User: The target is the bacterial VapC45 PIN like domain-containing protein.

Target sequence: MLIDTSRFPLVYLREPEAQAPADAGNGNDASAEAQIEFLLDQGRHFVLLTDHLPGDHPEESHEERKQRALFFKRNRERMRQLCRGMVVITGDRAVPAALRLAVQGMGKALGIRVAFVQGEDEAQVCSWELLGQA

Starting minibinder: STRSVLISAVYIAAADLPEEDFDRAAAVAERILEFGGAAEELFRIILRYADDSRRFLEELERYLERLRRES

Modelled complex:
Amino acid sequence: MLIDTSRFPLVYLREPEAQAPADAGNGNDASAEAQIEFLLDQGRHFVLLTDHLPGDHPEESHEERKQRALFFKRNRERMRQLCRGMVVITGDRAVPAALRLAVQGMGKALGIRVAFVQGEDEAQVCSWELLGQA
Amino acid sequence: STRSVLISAVYIAAADLPEEDFDRAAAVAERILEFGGAAEELFRIILRYADDSRRFLEELERYLERLRRES
Repeated sequence: MLIDTSRFPLVYLREPEAQAPADAGNGNDASAEAQIEFLLDQGRHFVLLTDHLPGDHPEESHEERKQRALFFKRNRERMRQLCRGMVVITGDRAVPAALRLAVQGMGKALGIRVAFVQGEDEAQVCSWELLGQA
Repeated sequence: STRSVLISAVYIAAADLPEEDFDRAAAVAERILEFGGAAEELFRIILRYADDSRRFLEELERYLERLRRES
């Protein structure tokens, strides 16, 4: 996973193995975790945007899933303070109700809000609303 | 996939447990799915108990026990 901060505070999560637009030859999850920690260290509000369902990593081992969960546990408070939400861009895909519940459950466990939008225009509007709310 | 997102959510919801109980929560969730547990019911347990990892584990175990009795 590659974290694209070029449009900060809109932070795009990109999958290098899928149809990633850049040469992201590094699929190391520890690298993604370090990028998130660096983002949190900046101490500024941001929104995460993705066109992939968060947590959809069928290849992960038990140990990898455990280490990811521990990472979020130790950063949970900073995420709640700084991450104003996650916007999932569905495009033309119909997202089954079970998958929506799964993503909502993960968001609640992480302490962050999750919104589903169809396209980039809606994602931008939603992101700025999340950032501007009092 | 629904399964992988669900399992990821279980790991996050169980993260406050001691390691032994964390490993058990993960194993119980996988057993629920093997016994044909409804993904929606498992997600409702996550949504209701995500802030209470000890209770979350207890409710997972209760659901698995119900599935085993009914199978």

All structures and changes in binding discussed here are predicted, not measured.

Binder S8 hydrogen-bonds to target G55 and R65. Does S to D at position 8 give better affinity than the starting design has?

Expert: No, poorer predicted affinity, so serine stays. Aspartate forms salt bridges with target R65 and R68, but loses the G55 backbone bond and sits near E60, whose like charge probably repels it.

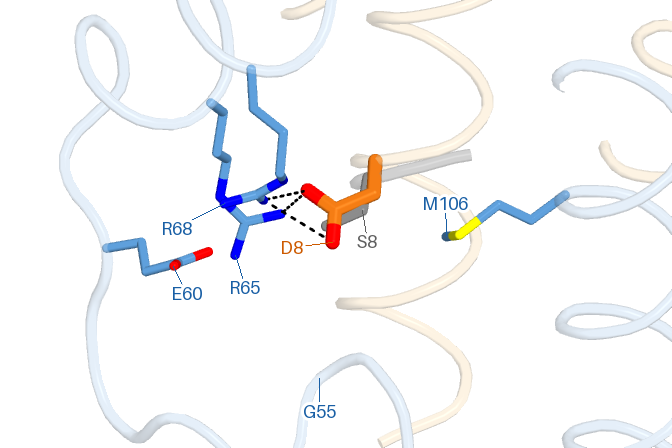
S to D at position 8 (old side chain gray, new orange), with target G55, E60, R65 and R68 in blue. Only one of the repeated predictions is pictured each time, with dashes for its possible hydrogen bonds; the description keeps to bonds found in a majority of the models.

User: Binder S1 hydrogen-bonds through its backbone to target D56. Is S to E at position 1 affinity-enhancing, reducing or neutral?

Expert: Affinity-reducing in the model, so it is dropped. Glutamate only grazes target G55. The D56 bond and several neighbouring contacts disappear, suggesting a looser fit against this target loop.

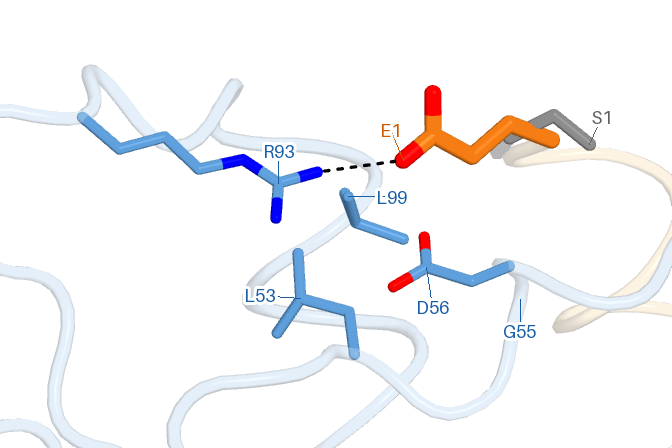
S to E at position 1, near target G55 and D56.

User: Binder F22 rests against target K66 and A69. How does F to M at position 22 affect recognition?

Expert: Predicted recognition improves greatly, making this the best design so far. Methionine keeps target K66 and trades A69 for L70, which binder E19 now also reaches. A flexible chain may fit this helix better than a rigid ring.

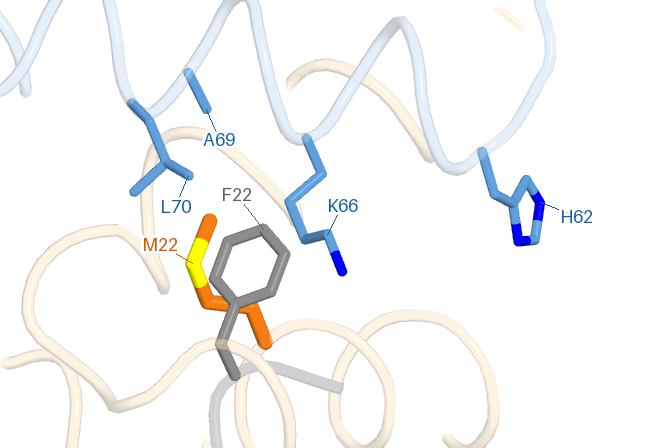
F to M at position 22, near target K66, A69 and L70.

User: Binder L47 contacts target Q104, G105 and K108; binder A50 contacts K108 and A109. Is L to D at position 47 with A to Q at position 50 better, worse or the same?

Expert: Worse, as modelled, and neither is kept. Aspartate pairs with target K108 and glutamine bonds to the A109 backbone. Lost nonpolar packing may outweigh these gains, though either mutation could be responsible.

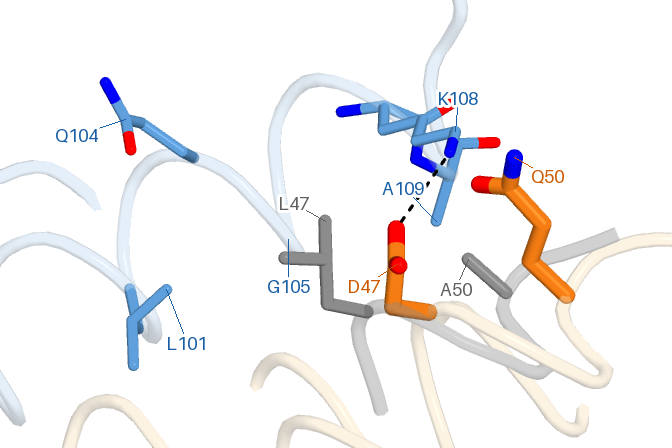
L to D at position 47 and A to Q at position 50, near target K108 and A109.

User: Binder E40 grazes target A98 and L101. Is E to D at position 40 harmful or helpful?

Expert: Neither, by prediction, so glutamate stays. Aspartate only brushes target A98, and there is probably little contact to lose.

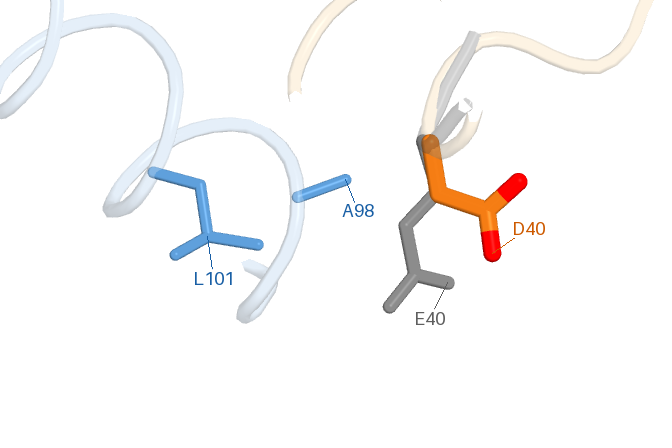
E to D at position 40, near target A98 and L101.

User: Binder V5 lies against target D56 and L99. Rate V to N at position 5 as positive, negative or null for affinity.

Expert: Negative, the prediction suggests, so valine stays. Asparagine bonds to the backbone of target D56 but loses L99, which likely prefers a nonpolar neighbour.

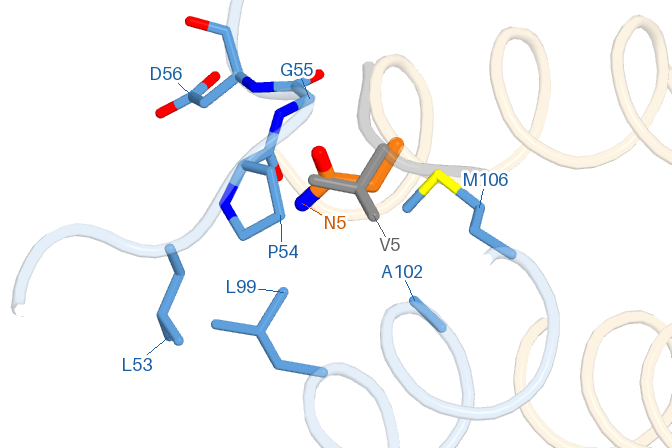
V to N at position 5, near target D56 and L99.

User: Binder A13 has no lasting contact, while A15 meets target A69 and K73. Do A to V at position 13 and A to M at position 15 improve affinity?

Expert: Yes, computed affinity is better, and both carry forward. Valine skims target G105 and A109, while methionine adds R76 and L110. Its longer reach may explain the gain, but neither mutation is tested alone.

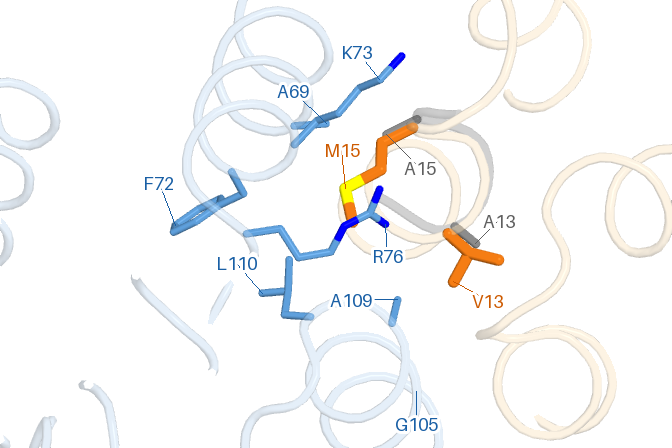
A to V at position 13 and A to M at position 15, near target R76, A109 and L110.

User: Binder Y11 sits against target H62, R65 and K66. How would you categorise Y to D at position 11?

Expert: Predicted to be affinity-reducing, so tyrosine stays. Aspartate forms a salt bridge with target R65 but loses H62 and K66. One charge pair apparently cannot replace that broad packing.

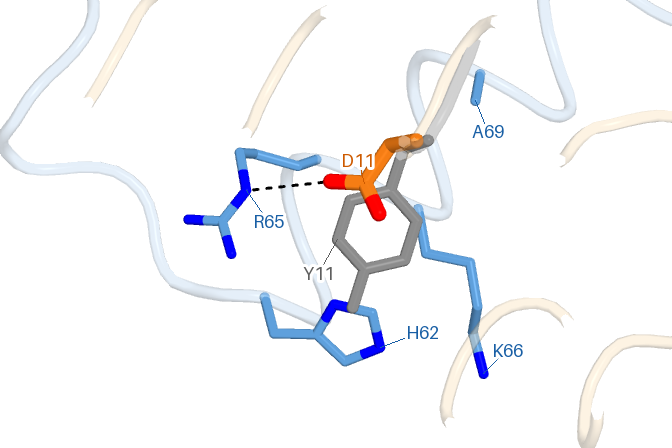
Y to D at position 11, near target H62, R65 and K66.

User: Binder S4 hydrogen-bonds to target G55, H57 and R65 and touches P58. What does S to N at position 4 do to recognition?

Expert: Modelled recognition looks essentially the same, and serine stays. Asparagine retains only the bonds to target R65, which may suffice here.

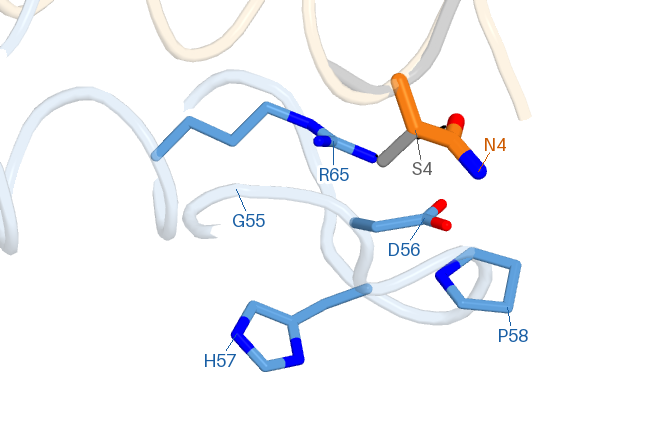
S to N at position 4, near target G55, H57 and R65.

User: Binder D16, in a loop, forms a salt bridge with target R76. Is D to L at position 16 better, worse or the same?

Expert: The same, by prediction, so aspartate stays. Leucine leans on target K73 and R76, perhaps offsetting the lost charge pair.

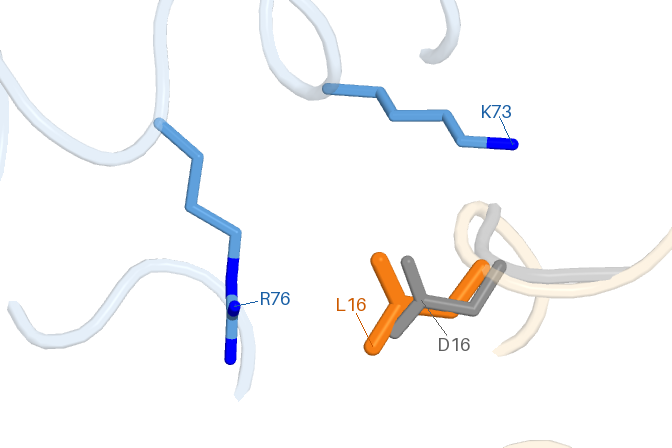
D to L at position 16, near target K73 and R76.

User: Binder I7 and Y11 both touch target H62 and R65, and the tyrosine also meets K66. Is I to E at position 7 with Y to L at position 11 harmful or helpful?

Expert: Roughly neutral in the model, and neither is adopted. Glutamate bonds to target H62 and pairs with R65, while leucine keeps all three of tyrosine's partners. Position 11 may need bulk more than an aromatic ring.

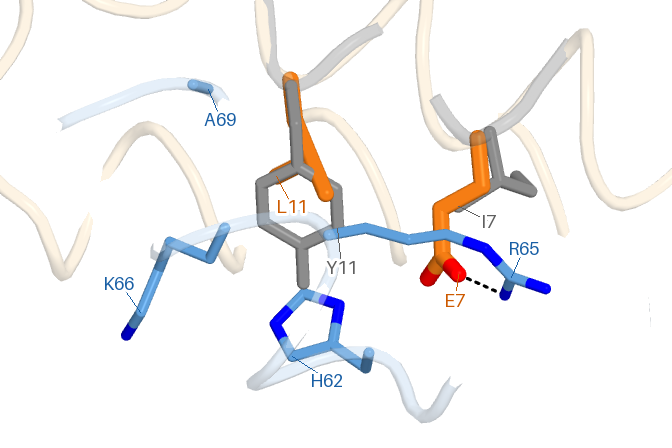
I to E at position 7 and Y to L at position 11, near target H62, R65 and K66.

User: Binder E19 and M22 cover target K66 and L70, with a salt bridge from the glutamate to K66. Rate E to D at position 19 with M to P at position 22.

Expert: Strongly negative for predicted affinity, so both are dropped. Aspartate hardly reaches target K66, and proline makes no stable contact. Proline may also distort the binder's second helix, though the two effects cannot be separated.

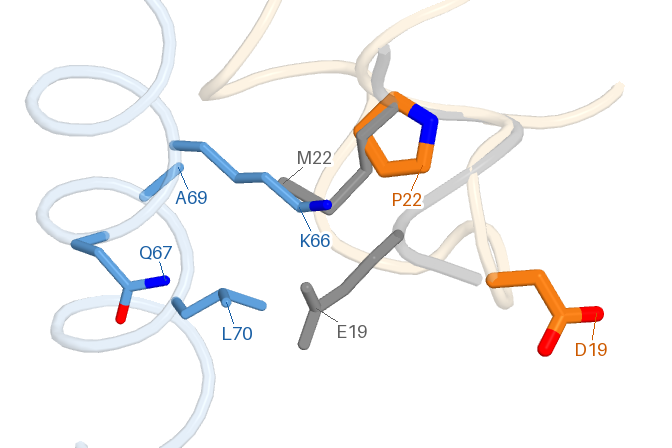
E to D at position 19 and M to P at position 22, near target K66 and L70.

User: Binder F43, in the third helix, contacts target A98, L101 and A102. Does F to A at position 43 give better affinity than the best design so far?

Expert: Yes, better predicted affinity, and it carries forward. Alanine keeps target A98 and L101, while binder A9, I12 and L47 gain target A102, F72 and G105, respectively. Removing the ring may let the helices settle closer.

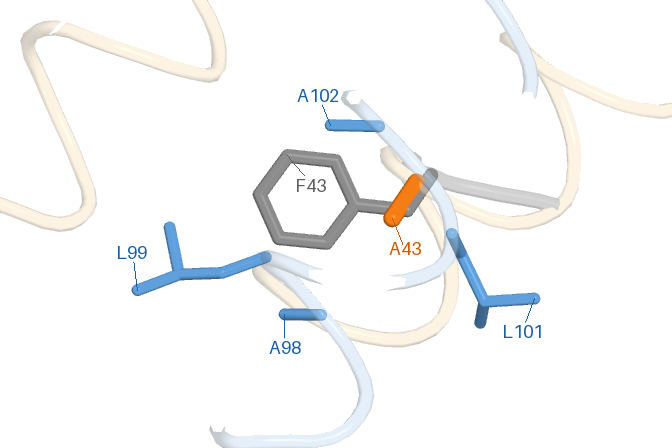
F to A at position 43, near target A98, L101 and A102.

User: Binder R44 brushes target L101, and binder A50 meets target G105, K108 and A109. Categorise R to V at position 44 with A to W at position 50.

Expert: Affinity-neutral as computed, so neither is kept. Valine still only brushes target L101, and tryptophan retains K108 and A109. Gains and losses nearby may cancel.

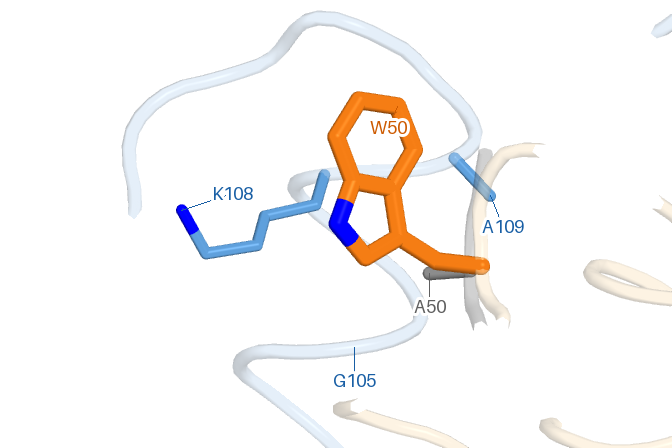
A to W at position 50, near target G105, K108 and A109.

User: Binder E40 now skims target A97, A98 and L101. How does E to R at position 40 affect recognition?

Expert: Predicted recognition is essentially unchanged, and glutamate stays. Arginine skims the same nonpolar residues, so charge seems unimportant here.

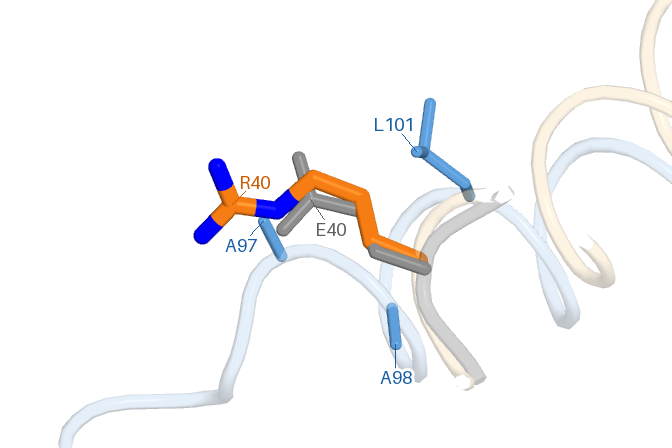
E to R at position 40, near target A97, A98 and L101.

User: Binder I7 touches target H62 and R65; binder A43 touches target A98 and L101. Is I to L at position 7 with A to G at position 43 better, worse or the same?

Expert: About the same in the model, so neither carries forward. Leucine keeps isoleucine's partners, while glycine lightly touches target A98, L101 and A102. Both changes may be modest enough to tolerate.

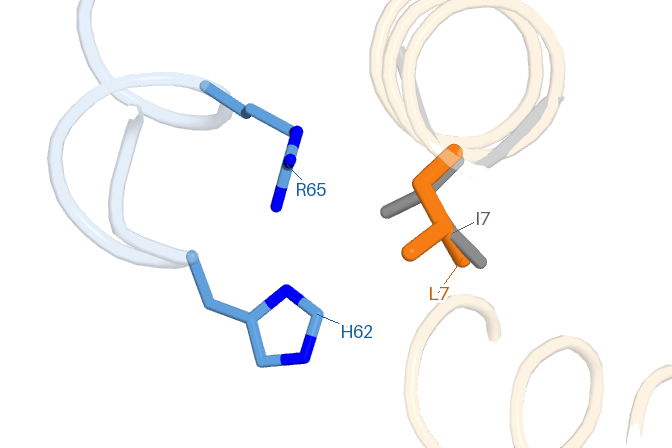
I to L at position 7, near target H62 and R65.

User: Binder E19 contacts target K66 and L70; binder L47 contacts target Q104, G105 and K108. Is E to S at position 19 with L to H at position 47 harmful or helpful?

Expert: Neither, by prediction, and the variant is set aside. Serine hydrogen-bonds to target K66, while histidine lies against L101 and Q104 and keeps the backbone bond to K108. These contacts plausibly replace those lost.

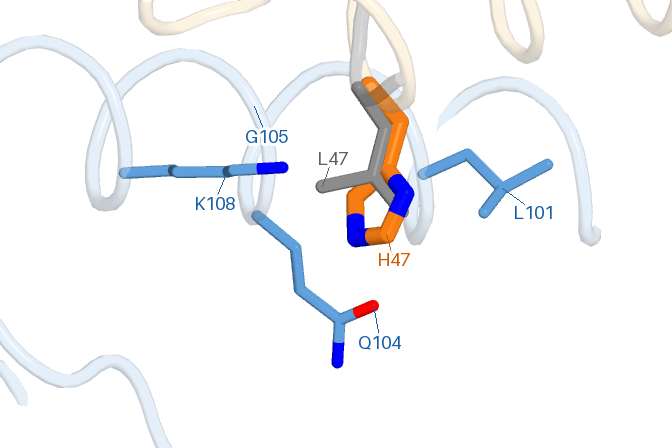
L to H at position 47, near target L101, Q104 and K108.

User: Binder D23 forms a salt bridge with target K66, and binder R44 grazes target L101. Rate D to V at position 23 with R to Y at position 44.

Expert: Null for expected affinity, so neither is adopted. Valine scarcely reaches target K66, and tyrosine only grazes L101. The bridge may be dispensable because binder E19 also pairs with that lysine.

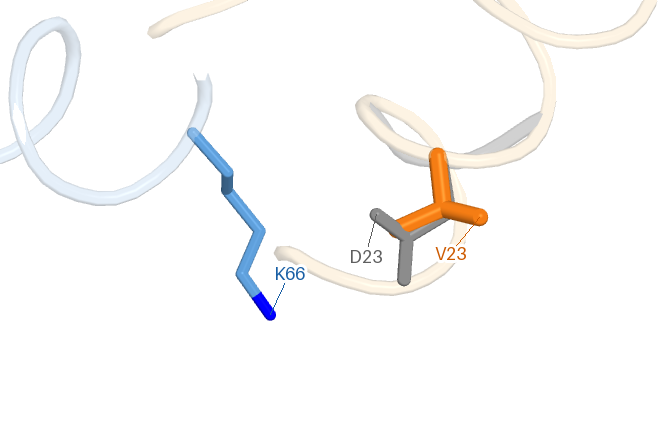
D to V at position 23, near target K66.

User: Which design ranks best overall, and what does this target want from a binder?

Expert: The best combines A to V at position 13, A to M at position 15, F to M at position 22 and F to A at position 43. It is predicted to bind far better than the start, with a confidently modelled interface.

Final sequence: STRSVLISAVYIVAMDLPEEDMDRAAAVAERILEFGGAAEELARIILRYADDSRRFLEELERYLERLRRES

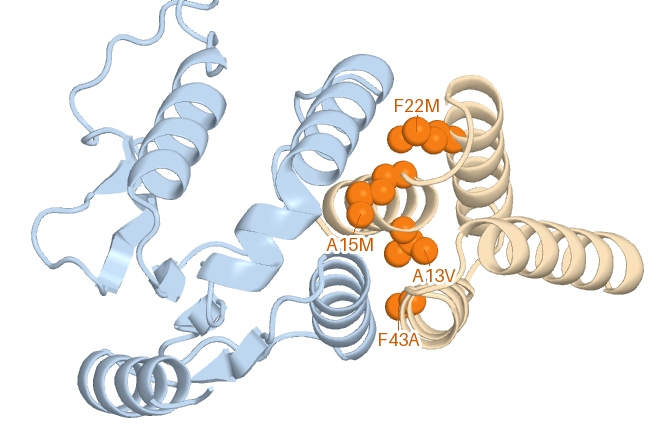
The final complex, with the target pale blue, the binder pale orange and the mutated side chains as orange spheres.

The predictions favor serines at binder positions 1 and 8 and nonpolar valine at 5, beside the target's G55 and D56 loop. Along the target helix from H62 to R76, they favor a bulky side chain at 11, flexible methionine at 22, and methionine at 15, tested only together with valine at 13. Against target A98 and L101, a small residue at 43 does better than phenylalanine. Positions 4, 16 and 40 tolerate the substitutions tried.

They disfavor acidic residues at 1, 8 and 11, asparagine at 5, aspartate at 47 combined with glutamine at 50, and especially aspartate at 19 combined with proline at 22. Although the site is rich in lysine and arginine, the predictions favor well-fitted packing over added salt bridges.